Sequence variants of a minibinder against the Chlamydia sigma regulatory factor-histidine kinase

The binder covers a mostly helical surface of the sigma regulatory factor-histidine kinase from Chlamydia. One side of this surface is rich in lysine and glutamate, and the other is largely aliphatic and aromatic. The binder has 65 residues and lies across it as two helices joined by a loop. All structures and binding outcomes described here are computed, and none is measured.

Target sequence: MTFSEGEQVFPATLQDLYPMLDFVKRAGVHCNCTQKKLSKLELACEELLLNIITHAYKGLPSTGWIRILCTETPDALLVRITDHGPAFNPITASPDIMRLDLPIEQRRIGGLGIFLAKYSVDVFDYERVNDTNVVTLTLYTKPHNS

Starting binder sequence: SLLRELRRALRRIMRLIRLLANPKGDTKTDREALKYIQSLYAAFKVQYDKVKARVIAAGLDPAQQ

In silico complex, binder last:
């Protein structure tokens, strides 16, 4: 499989965070993403992957897994990140992050990373499929309105 | 501590602000997102300053929180 369509499964551990980010960055380089787009993709993936590593498999007897599928289309790079944790929709996960009228002690900060990830990519999609969480990050690779 | 958590949050928000503000490869979408994320930073800064003032009023060193 070329980098234009590649898949790899990793243990959901901090030790594999940088290998996962490197896998994604190599796909972005293969697609000739600008440095700005690569940095935005890295930020989004880091926040999402850390969320999965720290929360999705908490309390389970064995290490969970993360599957990353990178797909190049004619005008976009798609990164699909899959886990087997409990259903968790990151798009709806932290309405409290925007309740700025509450004292910070009553407000969850835990959704900040996902919120930042959402605003660093062009499209952020979630679905629950066959007992997996699937997040698709889309980064447009062609100049648009240039 | 809560102050430490807010400080870390401000740094993470600022990282995205700097990425979006980079004029090389700038887009209208980036500029619109930047305004929104800057308002988020400002709101978290208000909360940080409130918590910091409470730490100082309690006689504690905010740098060691």
């Amino acid at each position: 499989m070329t980098f234009s369509e590649g898949e790899q499964v990793f243990p959901a551990t901090l030790q594999d965070l940088y290998p996962m980010l490197d896998f994604v960055k190599r796909a972005g380089v293969h697609c000739n993403c600008t440095q700005k787009k690569l940095s935005k993709l890295e930020l989004a993936c880091e926040e999402l992957l850390l969320n999965i590593i720290t929360h999705a498999y908490k309390g389970l007897p064995s290490t969970g897994w993360i599957r990353i599928l990178c797909t190049e289309t004619p005008d976009a790079l798609l990164v699909r990140i899959t886990d087997h944790g409990p259903a968790f929709n990151p798009i709806t996960a932290s309405p409290d992050i925007m309740r700025l009228d509450l004292p910070i002690e009553q407000r969850r900060i835990g959704g900040l990373g996902i919120f930042l990830a959402k605003y660093s990519v062009d499209v952020f999609d979630y679905e629950r499929v066959n007992d997996t969480n699937v997040v698709t990050l889309t980064l447009y690779t062609k100049p648009h309105n240039s | 501590s809560l102050l430490r958590e807010l400080r870390r949050a401000l740094r993470r928000i600022m990282r995205l602000i700097r990425l979006l503000a980079n004029p090389k490869g700038d887009t209208k979408t980036d500029r619109e997102a930047l305004k929104y994320i800057q308002s988020l930073y400002a709101a978290f800064k208000v909360q940080y300053d409130k918590v910091k003032a409470r730490v100082i009023a309690a006689g504690l060193d905010p740098a060691q929180q």

Each variant carries mutations in the binder and is compared with the parent sequence, meaning the best design up to that point.

Lys24 to Glu and Gly25 to Asp, made together in the loop, increase predicted affinity. The original residues only graze target Lys36. Glu24 forms backbone hydrogen bonds with that lysine, while Asp25 hydrogen-bonds to target Thr34 and forms a salt bridge with target Lys37. Binder Asp26 loses its salt bridge to target Lys36. A more acidic loop plausibly suits this lysine-rich patch, although neither mutation can be credited alone. Both are carried forward.

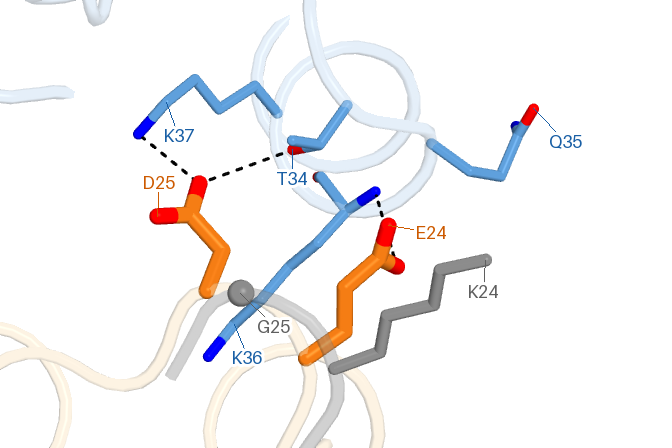
Lys24 to Glu and Gly25 to Asp, with old side chains in gray, new ones in orange, and target Thr34, Gln35, Lys36 and Lys37 in blue. The close-ups each come from a single predicted structure, whose polar contacts are dashed; the discussion ignores those that don't recur across predictions.

Leu19 to Ile, in the first helix, is expected to help. Either side chain rests against target Ser39, Lys40 and Leu43. Elsewhere, binder Glu24 gains contact with target Thr34, while the second helix loses some packing with target Ile104 and Phe115. These changes do not readily explain the gain. Ile19 joins the parent sequence.

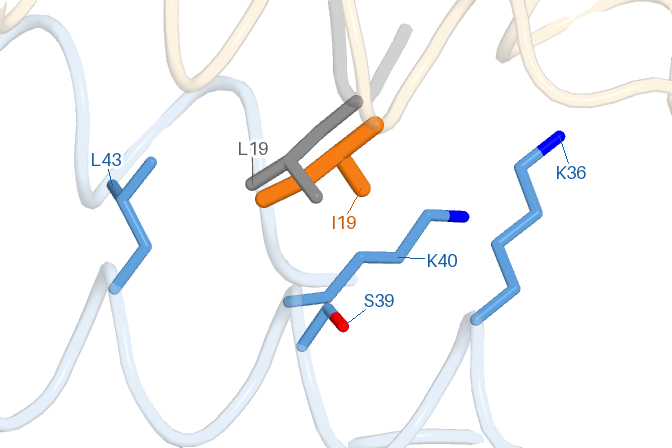
Leu19 to Ile beside target Lys36, Ser39, Lys40 and Leu43.

With Asp30 to Pro, in the second helix, predicted affinity decreases sharply. Asp30 forms salt bridges with target Lys36 and Lys40, whereas proline makes no lasting contact. The backbone hydrogen bond from binder Leu20 to target Lys36 also disappears. Losing the charge is a likely cause, and proline, which lacks an amide hydrogen, may also disturb the helix. Asp30 is retained.

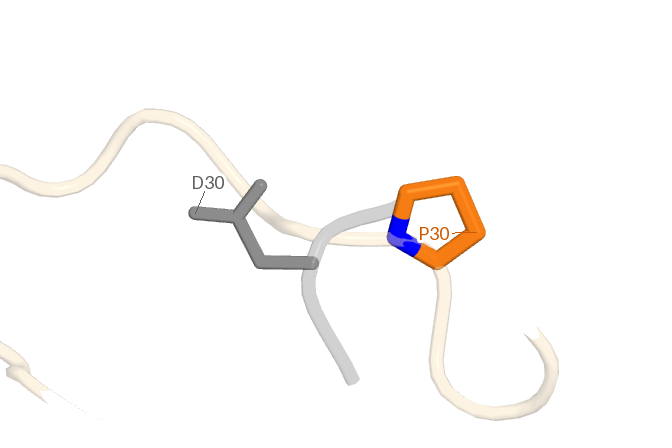
Asp30 to Pro, with the parent binder superimposed on the new pose.

Gln47 to Trp, further along the second helix, leaves predicted affinity about the same. Glutamine touches target Ile104 and hydrogen-bonds to target Arg107. Tryptophan gives up that bond but spreads over target Ile104, Arg107, Arg108 and Ile109. The broader contact brings no evident benefit, and the mutation is set aside.

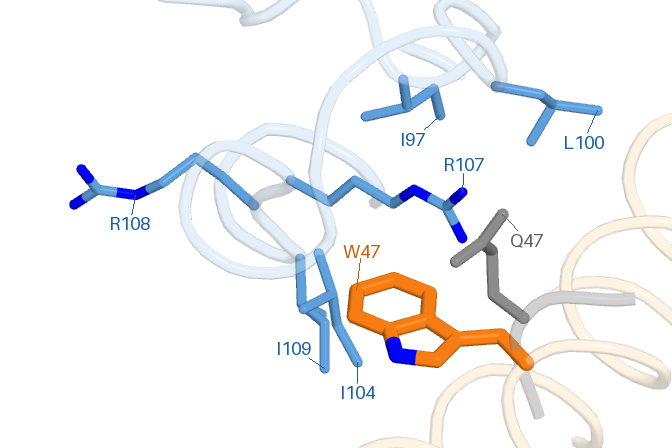
Gln47 to Trp near target Ile104, Arg107, Arg108 and Ile109.

Gln47 to Arg is expected neither to help nor to hurt. Arginine keeps the contact with target Ile104 and hydrogen-bonds to the target backbone at Ile104 and Arg107. One flexible polar side chain appears to stand in for another, and the parent sequence keeps glutamine.

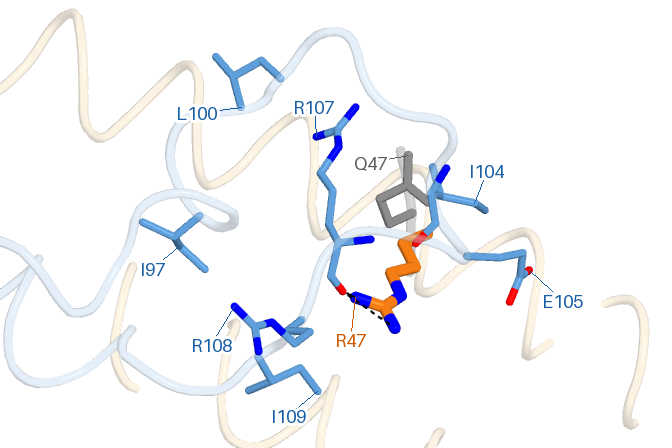
Gln47 to Arg near target Ile104, Glu105 and Arg107.

Pairing Glu24 to Ser in the loop with Ile37 to Val in the second helix has little effect on predicted affinity. Ser24 lacks the hydrogen bonds that Glu24 makes with target Lys36, and Val37 scarcely reaches target Tyr119, against which isoleucine sits. Binder Asp26 regains its salt bridge to target Lys36, which may offset these losses. Neither mutation is kept.

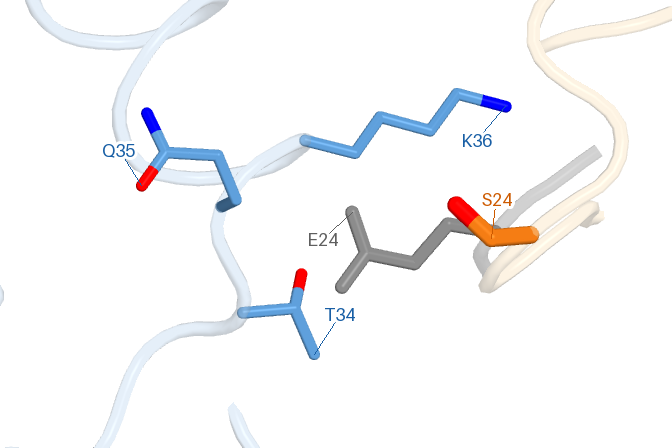
Glu24 to Ser beside target Thr34, Gln35 and Lys36.

Tyr36 to Val and Arg54 to Glu, both in the second helix, together increase predicted affinity. Valine meets target Phe115 and Tyr119 as tyrosine does, and binder Ala33 and Ile37 gain contacts with target Tyr119 and Phe115, respectively. Glu54 loses the salt bridge that arginine makes with target Glu105 and finds no steady partner. The smaller residue at position 36 may let the helix settle against the aromatic rings, but the two effects cannot be separated. Both mutations enter the parent sequence.

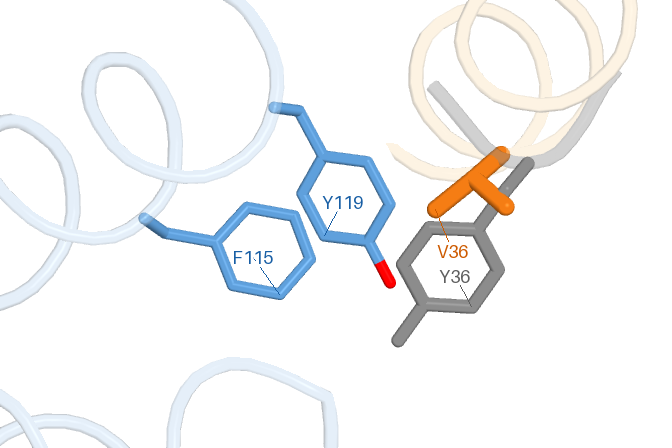
Tyr36 to Val beside target Phe115 and Tyr119.

After Leu6 to Ile, in the first helix, predicted affinity is essentially unchanged. Both isomers lie against target Ile104, which binder Phe44 now also reaches. This hydrophobic contact seems to tolerate either shape, and Leu6 stays.

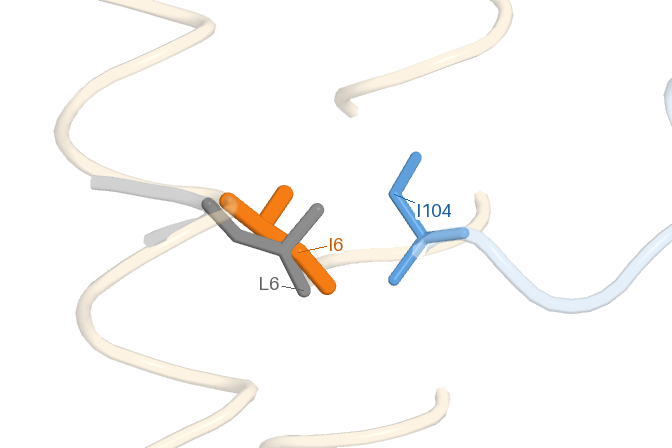
Leu6 to Ile beside target Ile104.

Gln47 to Tyr makes no appreciable difference to predicted affinity. In the current parent sequence, glutamine only brushes target Ile104. Tyrosine leans instead on target Leu100, and binder Leu40 and Phe44 pick up target Pro95. Since tryptophan and arginine are also neutral, position 47 probably contributes little. The variant is not carried forward.

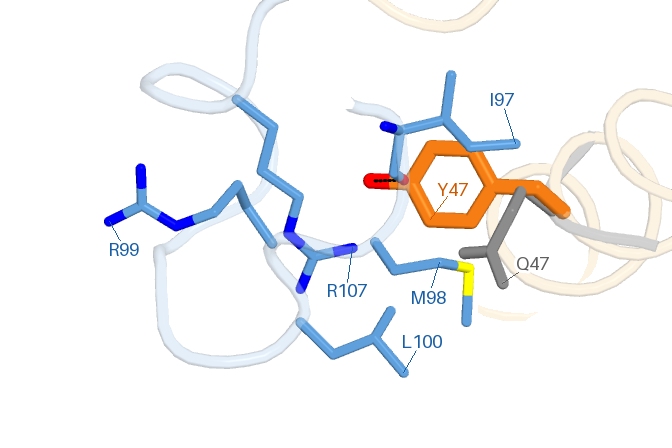
Gln47 to Tyr near target Ile97, Met98, Arg99, Leu100 and Arg107, with the parent binder superimposed on the new pose.

Leu20 to Val, at the end of the first helix, combined with Glu24 to Tyr, is expected to hurt. Both positions lose their backbone hydrogen bonds with target Lys36, and Tyr24 lies against target Thr34 instead. A looser hold on that lysine may be responsible, even though binder Asp26 pairs with it again, but the cost cannot be assigned to one mutation. Both are dropped.

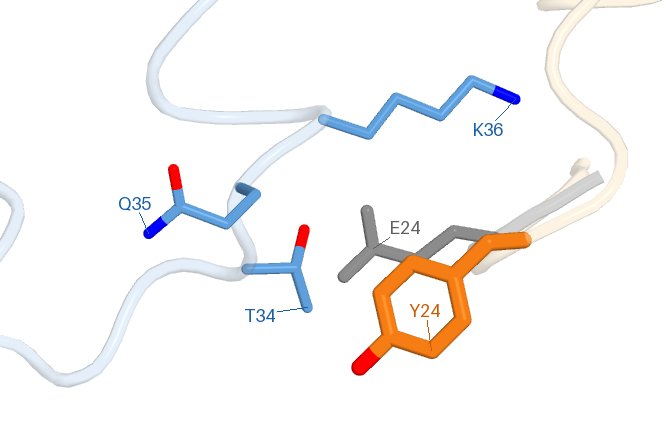
Glu24 to Tyr beside target Thr34, Gln35 and Lys36.

When Leu2 to Gln in the first helix accompanies Asp30 to Leu in the second, predicted affinity decreases greatly. In the parent sequence, Leu2 contacts target Ile104, and Asp30 pairs with target Lys36 and Lys40. The variant cannot be placed reliably on the target, so its contacts are unknown. Leucine cannot form salt bridges, which fits the earlier result with proline, though Gln2 may share the cost. The parent sequence stands.

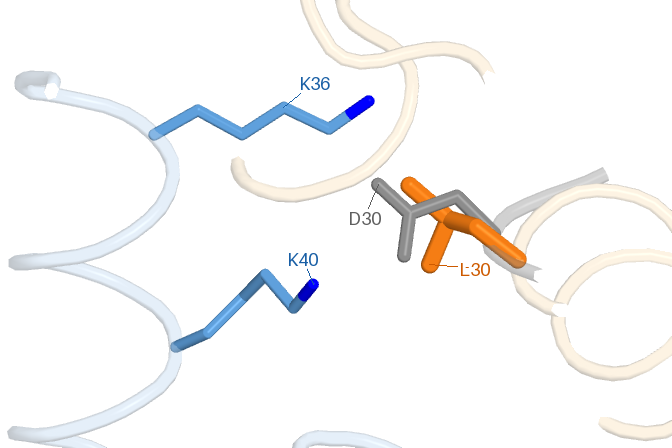
Asp30 to Leu with target Lys36 and Lys40, the variant being superimposed on the pose of the earlier design.

Glu5 to Ile in the first helix and Asn22 to Glu in the loop are predicted to be neutral as a pair. Position 5 goes from a marginal contact with target Ile109 to none that persists. Glu22 keeps the packing and backbone hydrogen bond that asparagine makes with target Lys36, consistent with an interaction that depends little on the side chain. Neither is adopted.

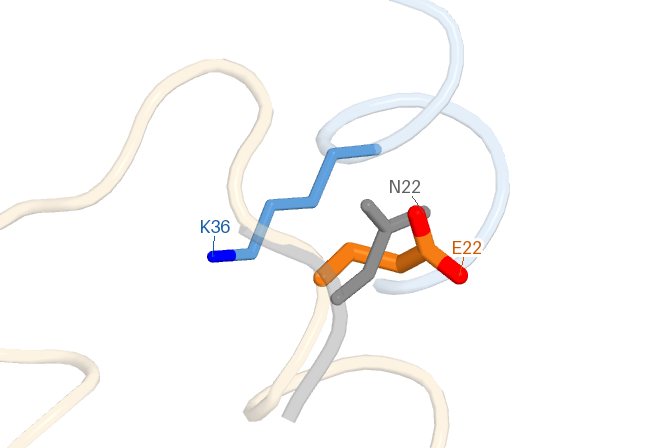
Asn22 to Glu beside target Lys36.

Glu24 to Tyr, now with Ala33 to Leu in the second helix, decreases predicted affinity. Tyr24 again trades hydrogen bonds with target Lys36 for contact with target Thr34. Leu33 touches target Tyr119 as alanine does, but binder Val36 loses target Phe115 and Tyr119, and binder Phe44 loses target Ile97. The larger leucine may prop the helix away from the surface. Tyrosine may also contribute, although the Ser24 variant loses the same hydrogen bonds without penalty. The pair is discarded.

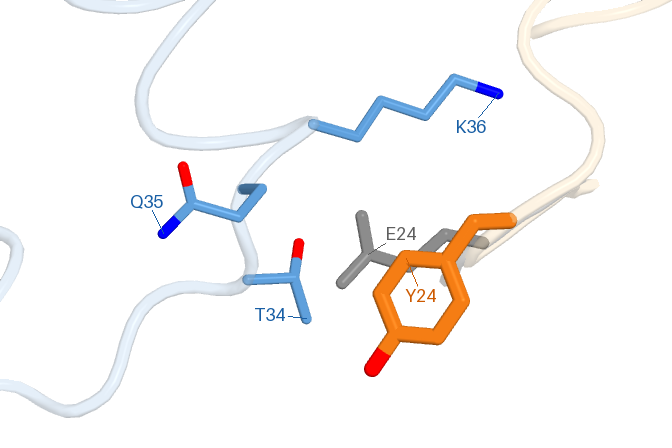
Glu24 to Tyr in this variant, with target Thr34, Gln35 and Lys36.

With Asp26 to Pro in the loop and Leu40 to Lys in the second helix, predicted affinity holds roughly steady. Position 26 only skims target Lys36 in either form. Leu40 contacts target Ile97 and Phe115, while the new lysine contacts target Pro95 and Phe115, presumably using its aliphatic stem in place of leucine. The parent sequence is unchanged.

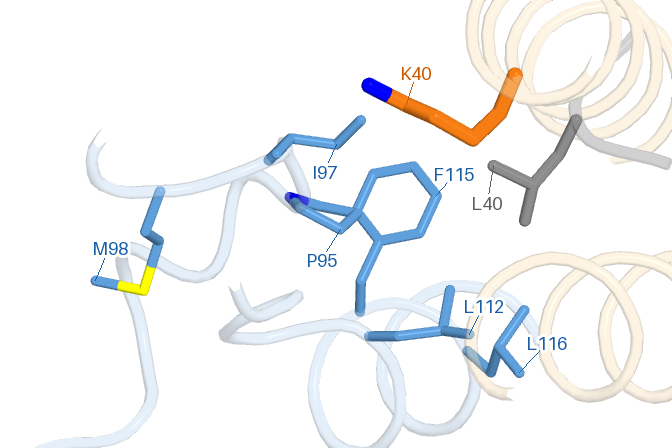
Leu40 to Lys near target Pro95, Ile97, Met98, Leu112, Phe115 and Leu116.

Leu16 to Arg in the first helix, together with Ile37 to Phe in the second, is expected to hurt severely. Leu16 nestles among target Leu43, Leu116, Tyr119 and Ser120. Arginine keeps the leucine contacts but leaves the others, forming a salt bridge with target Glu47 and a hydrogen bond to the backbone of target Leu43. Phe37 adds target Leu116 to the aromatic contacts of isoleucine, while binder Ala33 loses target Tyr119. Charge and bulk together probably disrupt this hydrophobic center, and neither mutation is kept.

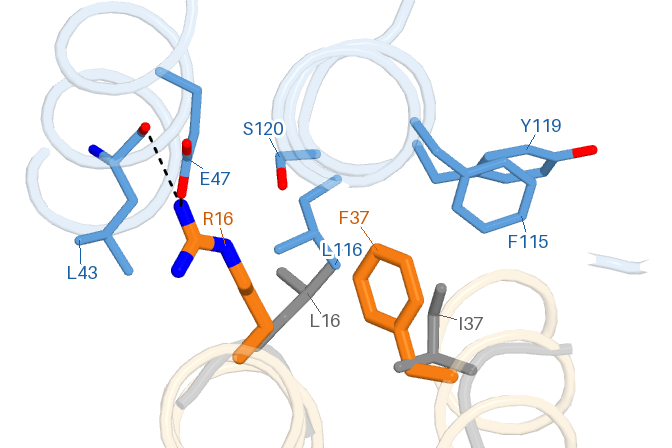
Leu16 to Arg and Ile37 to Phe among target Leu43, Glu47, Phe115, Leu116, Tyr119 and Ser120.

Leu16 to Arg alone decreases predicted affinity. Arginine again reaches target Glu47 at the expense of target Tyr119 and Ser120, so the new polar bonds apparently do not repay placing a charge at a largely nonpolar site. The loss is smaller than for the preceding pair, suggesting that Phe37 adds a cost, at least alongside Arg16. Leu16 is retained.

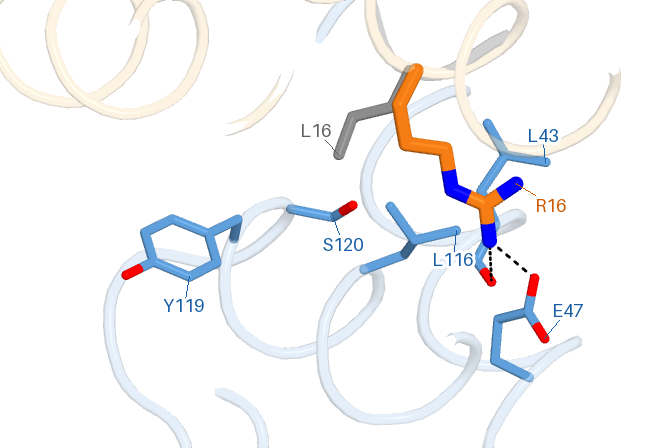
Leu16 to Arg among target Leu43, Glu47, Leu116, Tyr119 and Ser120.

The best design overall carries Leu19 to Ile, Lys24 to Glu, Gly25 to Asp, Tyr36 to Val and Arg54 to Glu. Its predicted affinity is far higher than that of the starting binder, and its interface is modelled with confidence.

Final binder sequence: SLLRELRRALRRIMRLIRILANPEDDTKTDREALKVIQSLYAAFKVQYDKVKAEVIAAGLDPAQQ

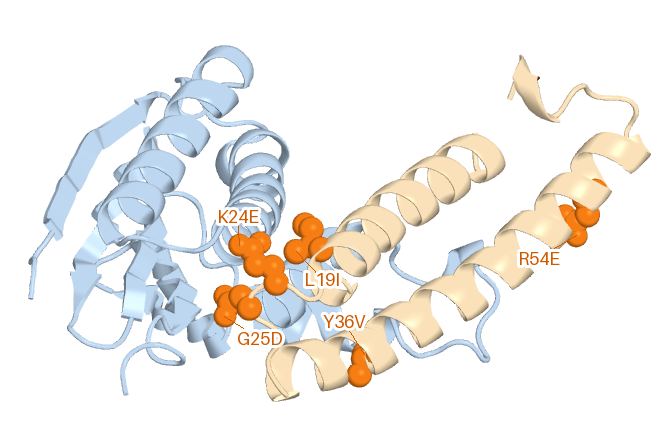
The final complex, with the target in pale blue, the binder in pale orange, and side chains that differ from the start as orange spheres.

The predictions favor a binder that brings acidic side chains to the target's lysines and compact nonpolar ones to its hydrophobic patch. Binder Asp30 pairs with target Lys36 and Lys40, binder Asp25 pairs with target Lys37, and binder positions 20, 22 and 24 hold target Lys36 through backbone hydrogen bonds. At the center, the favored binder residues are Leu16 and Ile19 around target Leu43, with Ala33, Val36 and Ile37 along the patch formed by target Phe115 and Tyr119. Binder Arg12 and Arg15 complement target Glu47 and Glu46, although no variant tests them.

The predictions disfavor replacing binder Asp30 with proline or leucine and placing arginine at position 16. Tyrosine at 24 and larger side chains at 33 or 37 also look unfavorable, though these, like leucine at 30, appear only in paired mutations. Binder position 47 accepts varied side chains, and added contact there brings no expected gain.